The target is 2-amino-4-hydroxy-6-hydroxymethyldihydropteridine diphosphokinase from Balneatrix alpica, and the binder is a 69-residue minibinder.

Target sequence: MVKVWLGLGSNQQADYHIAAGLQALQQVFGHLRVSPIYRCAAVGFSGPAFYNLVVELHTDWSLDTLAQWLRQLEYRYGRPAQAQKYSGRTLDIDILSYADYCGSYPLAGRQRVQLPREDLLQPFVLAPLAALAPEACAPGQAQSCQQLWQLHFPAGLAGLNYEEVRLDWQAPLAIPQAS

Starting binder sequence: MNDELIARVQRLIDELDRRIKKNPTSELNRVDDFASAVLYMAKASDPGDEKSTRKLKEAIARLEKILAQ

Co-folded model of the target and the binder:
Amino acid sequence: MVKVWLGLGSNQQADYHIAAGLQALQQVFGHLRVSPIYRCAAVGFSGPAFYNLVVELHTDWSLDTLAQWLRQLEYRYGRPAQAQKYSGRTLDIDILSYADYCGSYPLAGRQRVQLPREDLLQPFVLAPLAALAPEACAPGQAQSCQQLWQLHFPAGLAGLNYEEVRLDWQAPLAIPQAS
Amino acid sequence: MNDELIARVQRLIDELDRRIKKNPTSELNRVDDFASAVLYMAKASDPGDEKSTRKLKEAIARLEKILAQ
Repeated sequence: MVKVWLGLGSNQQADYHIAAGLQALQQVFGHLRVSPIYRCAAVGFSGPAFYNLVVELHTDWSLDTLAQWLRQLEYRYGRPAQAQKYSGRTLDIDILSYADYCGSYPLAGRQRVQLPREDLLQPFVLAPLAALAPEACAPGQAQSCQQLWQLHFPAGLAGLNYEEVRLDWQAPLAIPQAS
Repeated sequence: MNDELIARVQRLIDELDRRIKKNPTSELNRVDDFASAVLYMAKASDPGDEKSTRKLKEAIARLEKILAQ
């Protein structure tokens, strides 16, 4: 089995879509390590806040099989029959790292993936990752996630205006209604 | 490709689709996500690889048990 880090995000009905994504991952892969869920605290803004988190799991699946299934999962939760009218992100799932892979790797359909993901050091990835795996070094990184977090974002969560979202994602879900 | 196991998984997916059409729930959507994963495993399986075939059969049996409830 290999270790995988996934980045999850949502800005539409995020409580439902994050919980649905986590439950689907748990059903398929079993035990998950789940980071804190962060959102940017809003001050006089318009539009829904983005939620972001990191998940660690272990799998025997190939990179290609994992990527294809995750895309199908995004599609299930990303676009209802009226999706063309709305442009928000219901559920994003990105592969941040896969085993010790470091470089560009082919996927089915002539796609390629860069691993670790190019946005690994962005605050919406690094904040939850450093909380989940502070002592780990991503492939190609000489410093731990906590060291990188402190170096790049010395003002921490408050400096980014991030706050933790509390979500009981293992509770039974109700499909959201247009209310 | 393991055509017999693929066909078996597809029949389970067809039954699940009928249940979802009749009564869509988050629990059935979660089972459907698992069923799609098993189908990807089946299509990627090598019939000559005993280990992967055994894992696939175990996953199918788990899906059948869920749908028997």

The structures, and whether each change strengthened or weakened binding, were computed and never tested by measurement.

The first mutant carried two substitutions in the binder's second helix: glutamate in place of Ser26 and isoleucine in place of Ala37. The starting sequence had no reliably modelled placement on the target, so neither old residue could be assigned a contact. Together the substitutions were predicted to be harmful, and the starting sequence remained the parent sequence. The mutant's placement was equally unreliable, so the contacts offer no explanation, and the two effects cannot be separated.

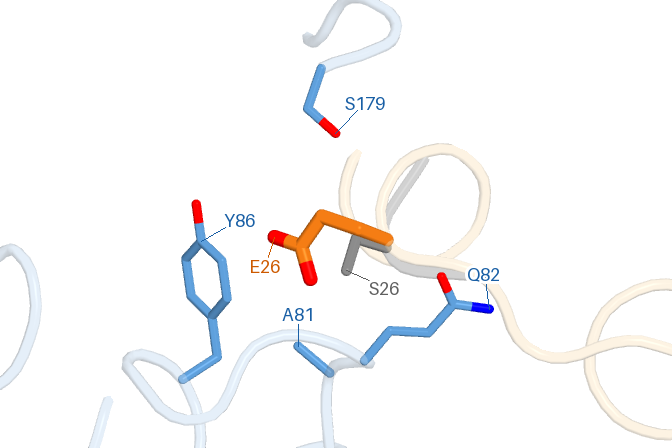
Glutamate in place of Ser26, with the old binder laid onto the new pose; old side chain gray, new one orange, and target residues Ala81, Gln82, Tyr86 and Ser179 blue. Each close-up shows one of several predicted models, with close polar atoms joined by dashes; only those that persist from model to model count as bonds in the text.

The next mutant had leucine in place of Ser36, also in helix 2, where the serine likewise had no dependable contact. Computed binding went up by a large margin, and this became the parent sequence. Leu36 was now modelled against the target's Trp69 and Gln72. A likely reason is that leucine offers the tryptophan a larger, apolar surface than serine does.

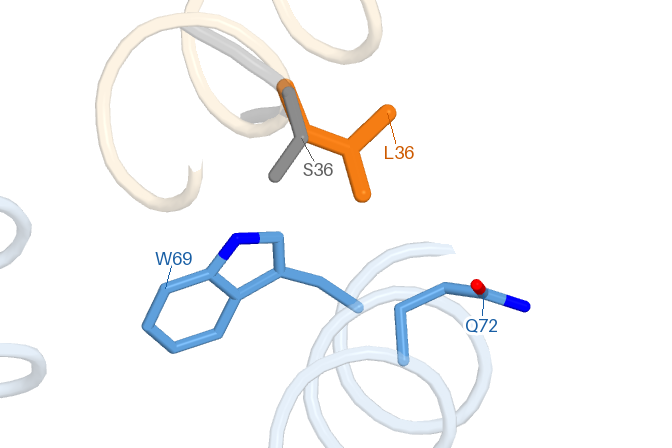
Leucine in place of Ser36, with target residues Trp69 and Gln72.

Next came phenylalanine in place of Tyr40, one helical turn beyond Leu36. The tyrosine had rested against the target's Thr65, Gln68 and Trp69. The result was a plain predicted gain, and the substitution was carried forward. Phe40 kept Gln68 and Trp69 but exchanged Thr65 for Gln72. Losing the polar hydroxyl probably suited a position that lies against Trp69.

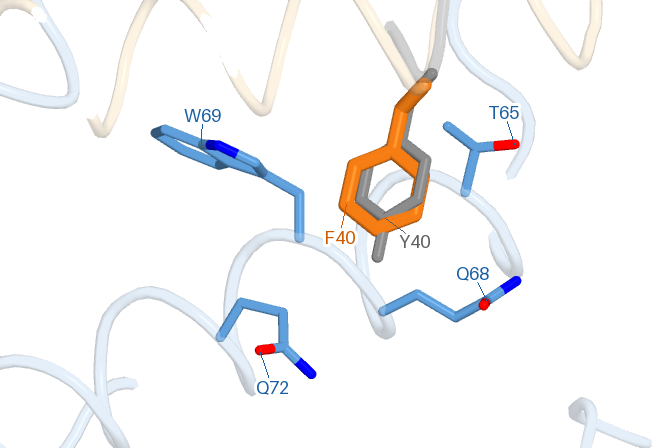
Phenylalanine in place of Tyr40, with target residues Thr65, Gln68, Trp69 and Gln72.

Two substitutions followed together: glutamate in place of Asp17, in helix 1, and alanine in place of Ser26, near the start of helix 2. Asp17 had no lasting contact with the target, while Ser26 lay against its Leu173. The pair was predicted to be very helpful and entered the parent sequence. Ala26 still met Leu173, and Glu17 still touched nothing consistently. Alanine's lack of a polar group may suit Leu173, but the gain cannot be assigned to either substitution.

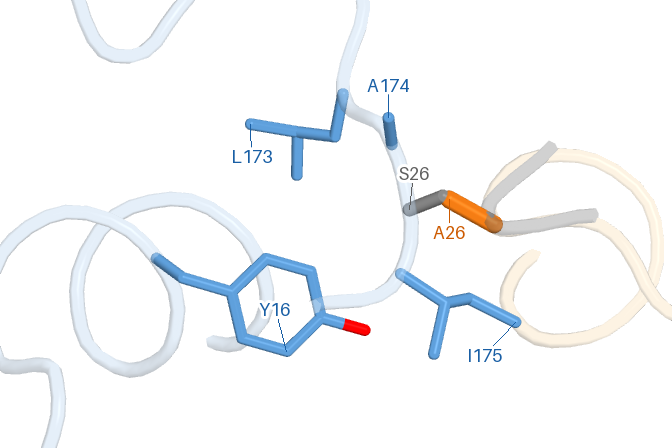
Alanine in place of Ser26, with target residues Tyr16, Leu173, Ala174 and Ile175.

The following mutant put glutamate in place of Leu36, the residue that contacted the target's Trp69 and Gln72. Computed binding went down, a plain loss, and the parent sequence stood. Glu36 kept only marginal contact with those two residues, although the binder's Asp33 now reached the target's Tyr77. A charged side chain is probably a poorer partner for Trp69 than leucine.

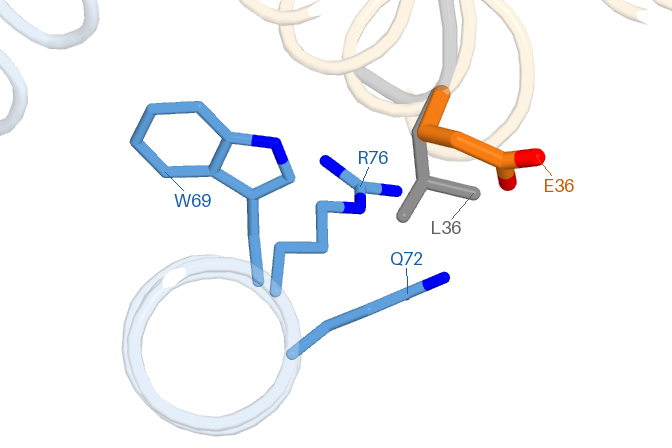
Glutamate in place of Leu36, with target residues Trp69, Gln72 and Arg76.

Then glutamate replaced Lys21, in helix 1, and tryptophan replaced Asp33, in helix 2. Lys21 had no steady partner. Asp33 was much busier: its backbone hydrogen-bonded to the target's Trp69, and it lay against Leu73 and Arg76 and formed a salt bridge with Arg76. The double mutant was predicted to be very harmful and was dropped. Neither new residue had a trustworthy placement. Tryptophan cannot supply the negative charge that paired with Arg76, which may have contributed, but the Lys21 substitution could have mattered too.

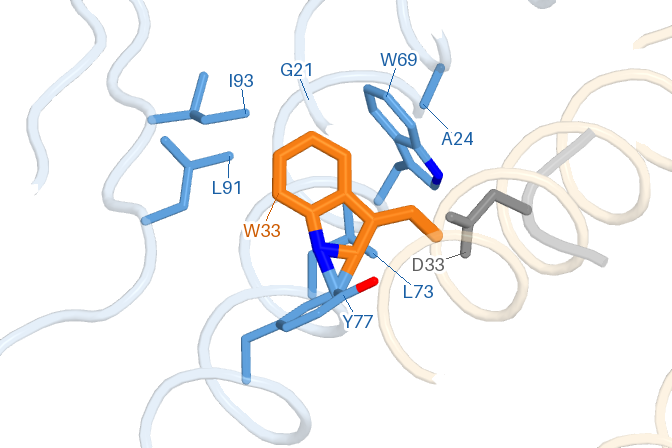
Tryptophan in place of Asp33, with target residues Gly21, Ala24, Trp69, Leu73, Tyr77, Leu91 and Ile93.

Tryptophan in place of Asp33 was next combined with arginine in place of Ala44, toward the end of helix 2. Asp33 had the contacts just described, whereas Ala44 made only slight contact with the target's Thr65. A large predicted loss followed, leaving the parent sequence unchanged. The model could not place either new side chain reliably, so this pair does not show how the harm was shared.

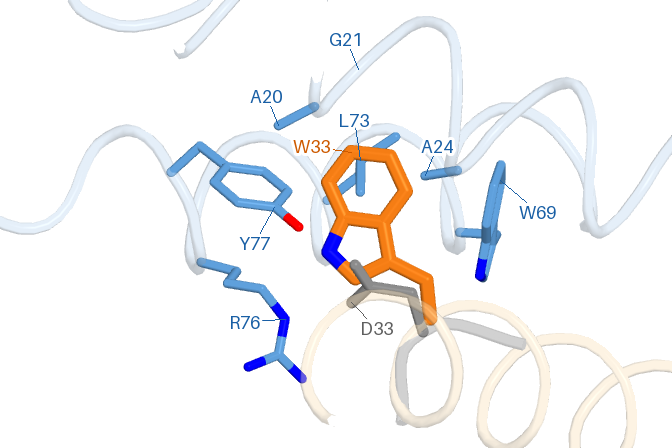
Tryptophan in place of Asp33, with the mutant laid onto the earlier design's pose and target residues Ala20, Gly21, Ala24, Trp69, Leu73, Arg76 and Tyr77.

Arginine in place of Ala44 was then modelled alone, replacing that slight contact with Thr65. By itself it was predicted to be very harmful, and it was not kept. Yet Arg44 gained a hydrogen bond to Thr65 and lay against it, and the binder's Phe40 also came to touch Thr65. Elsewhere, the binder's Arg30 lost its hydrogen bond to the target's Gln23. These contacts do not clearly account for so large a loss.

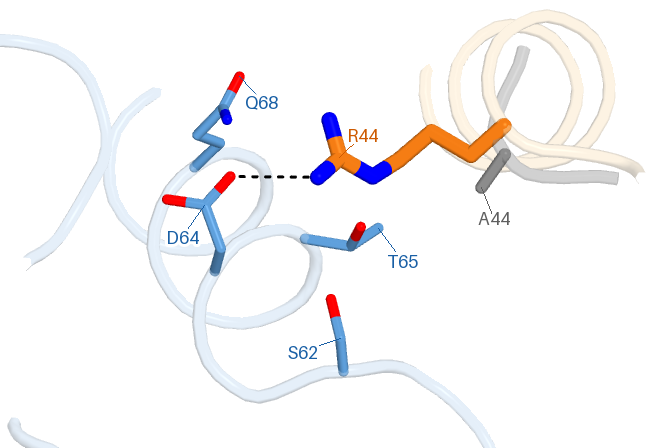
Arginine in place of Ala44, with target residues Ser62, Asp64, Thr65 and Gln68.

Another double mutant had glycine in place of Pro24, in the loop before helix 2, and tryptophan in place of Asp33. Pro24 only grazed the target's Ile175, while Asp33 held its contacts with Trp69, Leu73 and Arg76. Computed binding dropped sharply, and the parent sequence was retained. With no dependable placement for the new residues, the effect of the glycine remains unknown.

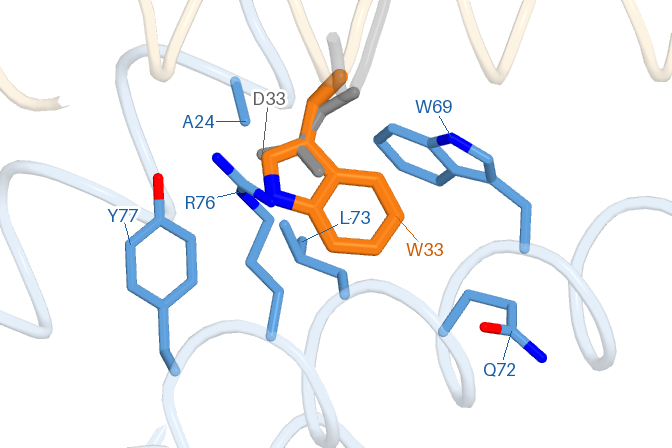
Tryptophan in place of Asp33, with target residues Ala24, Trp69, Gln72, Leu73, Arg76 and Tyr77.

Tryptophan in place of Asp33 was also modelled on its own. What stood to change was the aspartate's salt bridge with Arg76, its backbone hydrogen bond to Trp69 and its contact with Leu73. The single substitution brought a large predicted loss and was rejected. Trp33 had no reliable pose, but the result shows that this substitution was enough to do the predicted damage. The missing negative charge opposite Arg76 is a reasonable explanation.

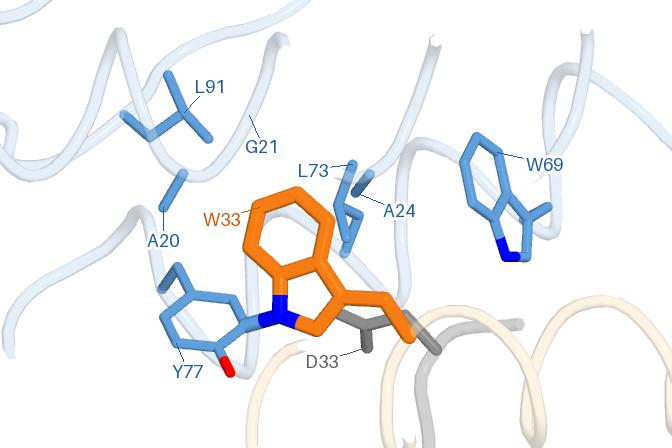
Tryptophan in place of Asp33, with target residues Ala20, Gly21, Ala24, Trp69, Leu73, Tyr77 and Leu91.

The next mutant joined tryptophan in place of Asp33 to glutamate in place of Leu36, so it altered both the partner of Arg76 and the leucine against Trp69 and Gln72. It was predicted to be very harmful, and the parent sequence stayed. Neither side chain could be placed with confidence. The outcome agrees with the losses predicted for each substitution alone, though it does not reveal how they combined.

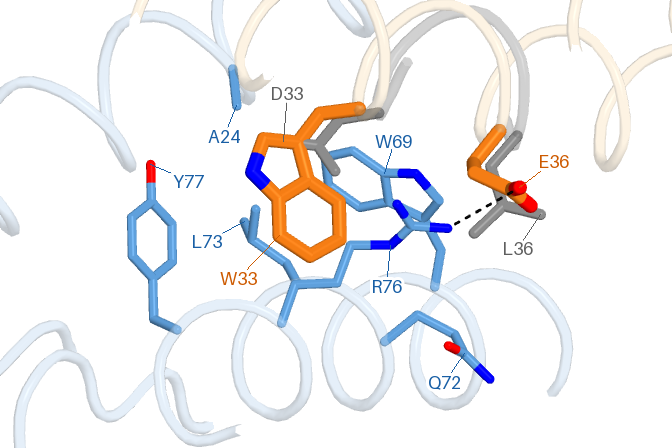
Tryptophan in place of Asp33 and glutamate in place of Leu36, with target residues Ala24, Trp69, Gln72, Leu73, Arg76 and Tyr77.

Lysine then replaced Asp3, in helix 1, and glycine replaced Ala37, in helix 2. Asp3 had no lasting contact, but Ala37 nestled against the target's Val28, Trp61 and Trp69. This pair gave a large predicted loss and went no further. Its pose was unreliable. Glycine removes the small apolar side chain that met those residues, a possible cause, but the lysine's share is unknown.

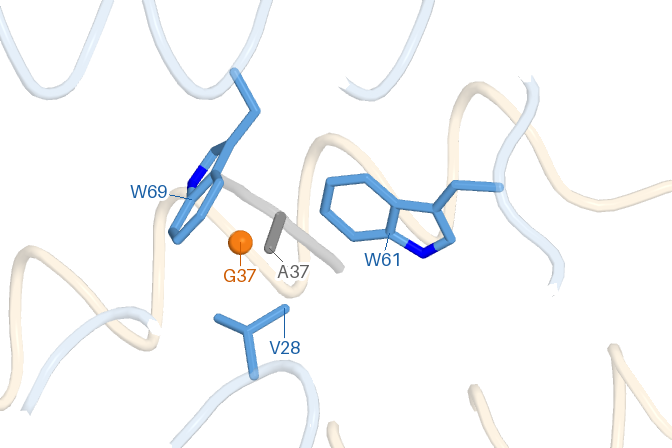
Glycine in place of Ala37, with target residues Val28, Trp61 and Trp69.

Leucine in place of Phe34 came next, at a helix 2 position touching the target's Gln27 and Val28. Computed binding fell steeply, so Phe34 was kept. Leu34 touched the same two residues, and the backbone of the binder's Arg30 even gained a hydrogen bond to Gln27. The contact list therefore does not explain the loss; the ring's greater size and aromaticity may matter.

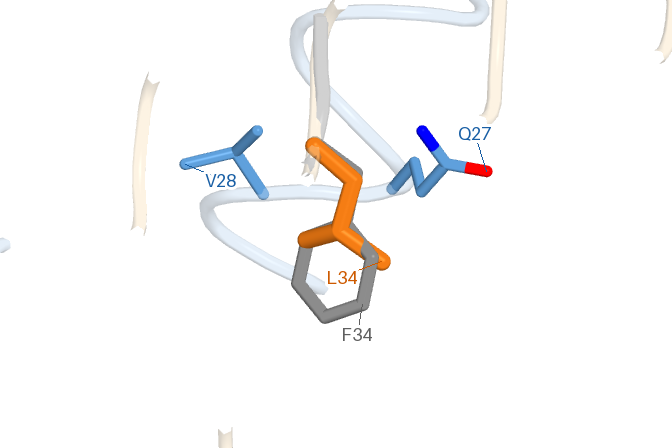
Leucine in place of Phe34, with target residues Gln27 and Val28.

Two more helix 2 substitutions were joined: phenylalanine in place of Asp32, which contacted the target's Arg76 and formed a salt bridge with it, and alanine in place of Met41, which lay against Trp61. They were predicted to be very harmful together, and neither was carried forward. Phe32 still touched Arg76 but could not keep the salt bridge, and Ala41 still touched Trp61. The backbone of the binder's Asn29 gained a hydrogen bond to Arg76 as Asn29 lost its packing there, and the binder's Lys55 lost its salt bridge with the target's Asp60. Lost charge pairing is a plausible cause, but the two substitutions were not separated.

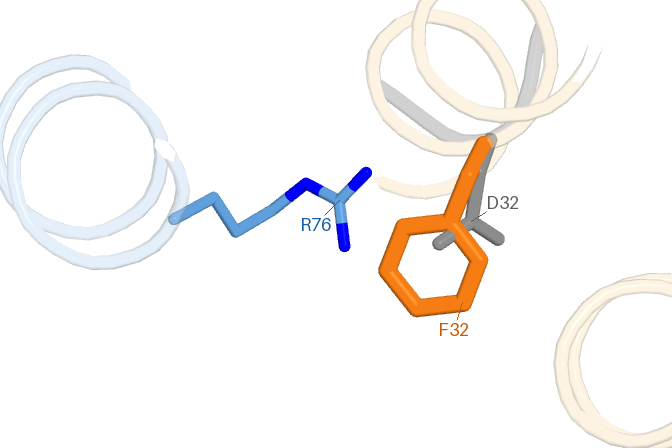
Phenylalanine in place of Asp32, with target residue Arg76.

Tryptophan was then put in place of Phe40, which sat against the target's Gln68, Trp69 and Gln72. The mutant showed a large predicted loss, and Phe40 stayed. Trp40 kept Gln68 and Trp69 but not Gln72, while the binder's Arg30 gained a hydrogen bond to Gln27. The larger ring system perhaps fitted less well.

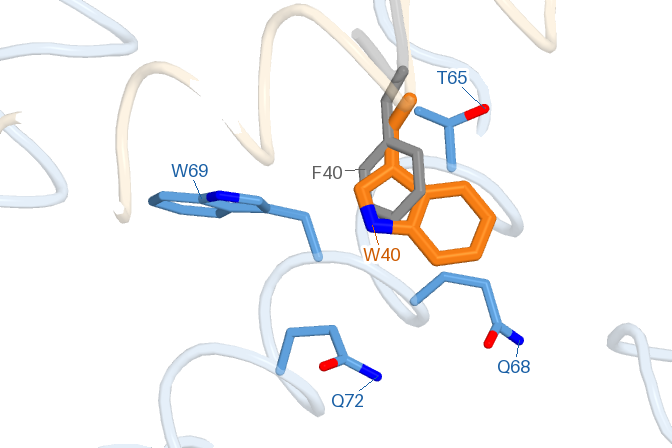
Tryptophan in place of Phe40, with target residues Thr65, Gln68, Trp69 and Gln72.

Glutamate in place of Ala26 changed the small residue beside the target's Leu173. It was predicted to be very harmful and was set aside. Glu26 actually gained contacts, with a hydrogen bond to Tyr16 and packing against Tyr16, Leu173, Ala174 and Ile175. Meanwhile Arg30 exchanged its hydrogen bond to Gln23 for one to Tyr77 and lost its contact with Gln27; Asp33 reached Ala24 but lost its backbone hydrogen bond to Trp69. Placing a charge among largely apolar residues may have cost more than the new contacts returned.

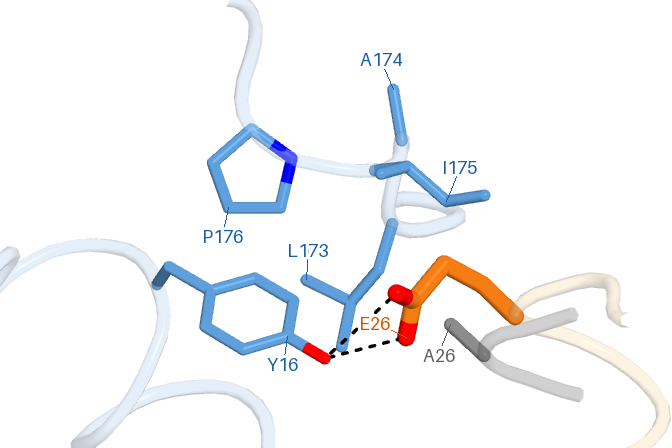
Glutamate in place of Ala26, with target residues Tyr16, Leu173, Ala174, Ile175 and Pro176.

In the last mutant, valine took the place of Ala37, the small residue against the target's Val28, Trp61 and Trp69. Computed binding went down greatly, and the parent sequence was left as it was. Val37 had no dependable placement. Since valine is also apolar, its extra bulk is the likelier problem.

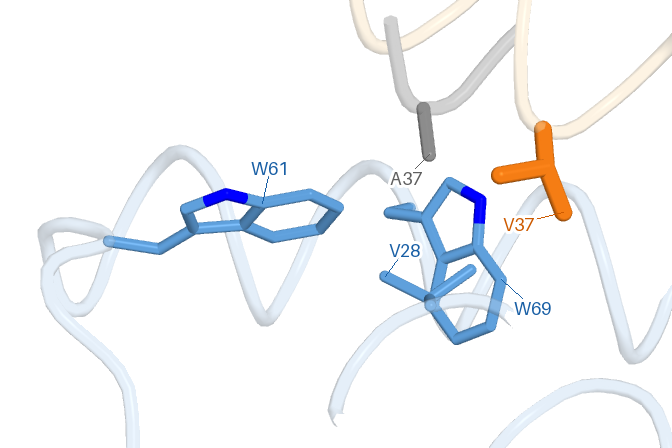
Valine in place of Ala37, with target residues Val28, Trp61 and Trp69.

The best sequence was therefore the one carrying Glu17, Ala26, Leu36 and Phe40, with a large predicted gain over the start and a confidently modelled interface.

Final binder sequence: MNDELIARVQRLIDELERRIKKNPTAELNRVDDFALAVLFMAKASDPGDEKSTRKLKEAIARLEKILAQ

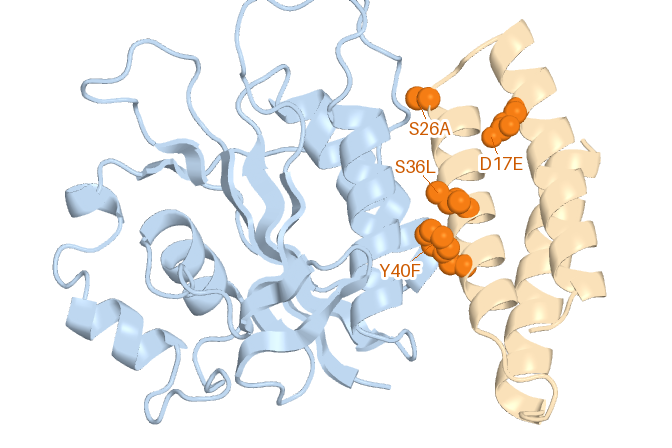
The whole final complex, with the target pale blue, the binder pale orange and the side chains that differ from the start shown as orange spheres.

For this target, the predictions favor a binder whose second helix carries most of the interface. Facing Trp69 and Gln72, they favor apolar leucine at position 36 over serine or glutamate, and phenylalanine at 40 over tyrosine or tryptophan. Phenylalanine is also preferred to leucine at 34, beside Gln27 and Val28. Position 37, against Val28, Trp61 and Trp69, appears to need a small alanine: valine alone was unfavorable, as were isoleucine and glycine in combination with other changes. Arg76 calls for acidic partners. Keeping Asp33 is well supported, because tryptophan there was harmful even alone; keeping Asp32 is a more tentative lesson, since its replacement came with a change at Met41. Near Leu173, a small alanine at 26 is favored over glutamate, while its advantage over serine was seen only alongside the change at 17. Arginine at 44 is best avoided, even though it gained contacts with Thr65. Around this core, Asn29 with Arg76, Arg30 with Gln23 and Gln27, Met41 with Trp61, Lys55 with Asp60, and Arg62 with the backbone of Gln27 complete the modelled interface; none of these binder residues was varied alone, so their importance remains open.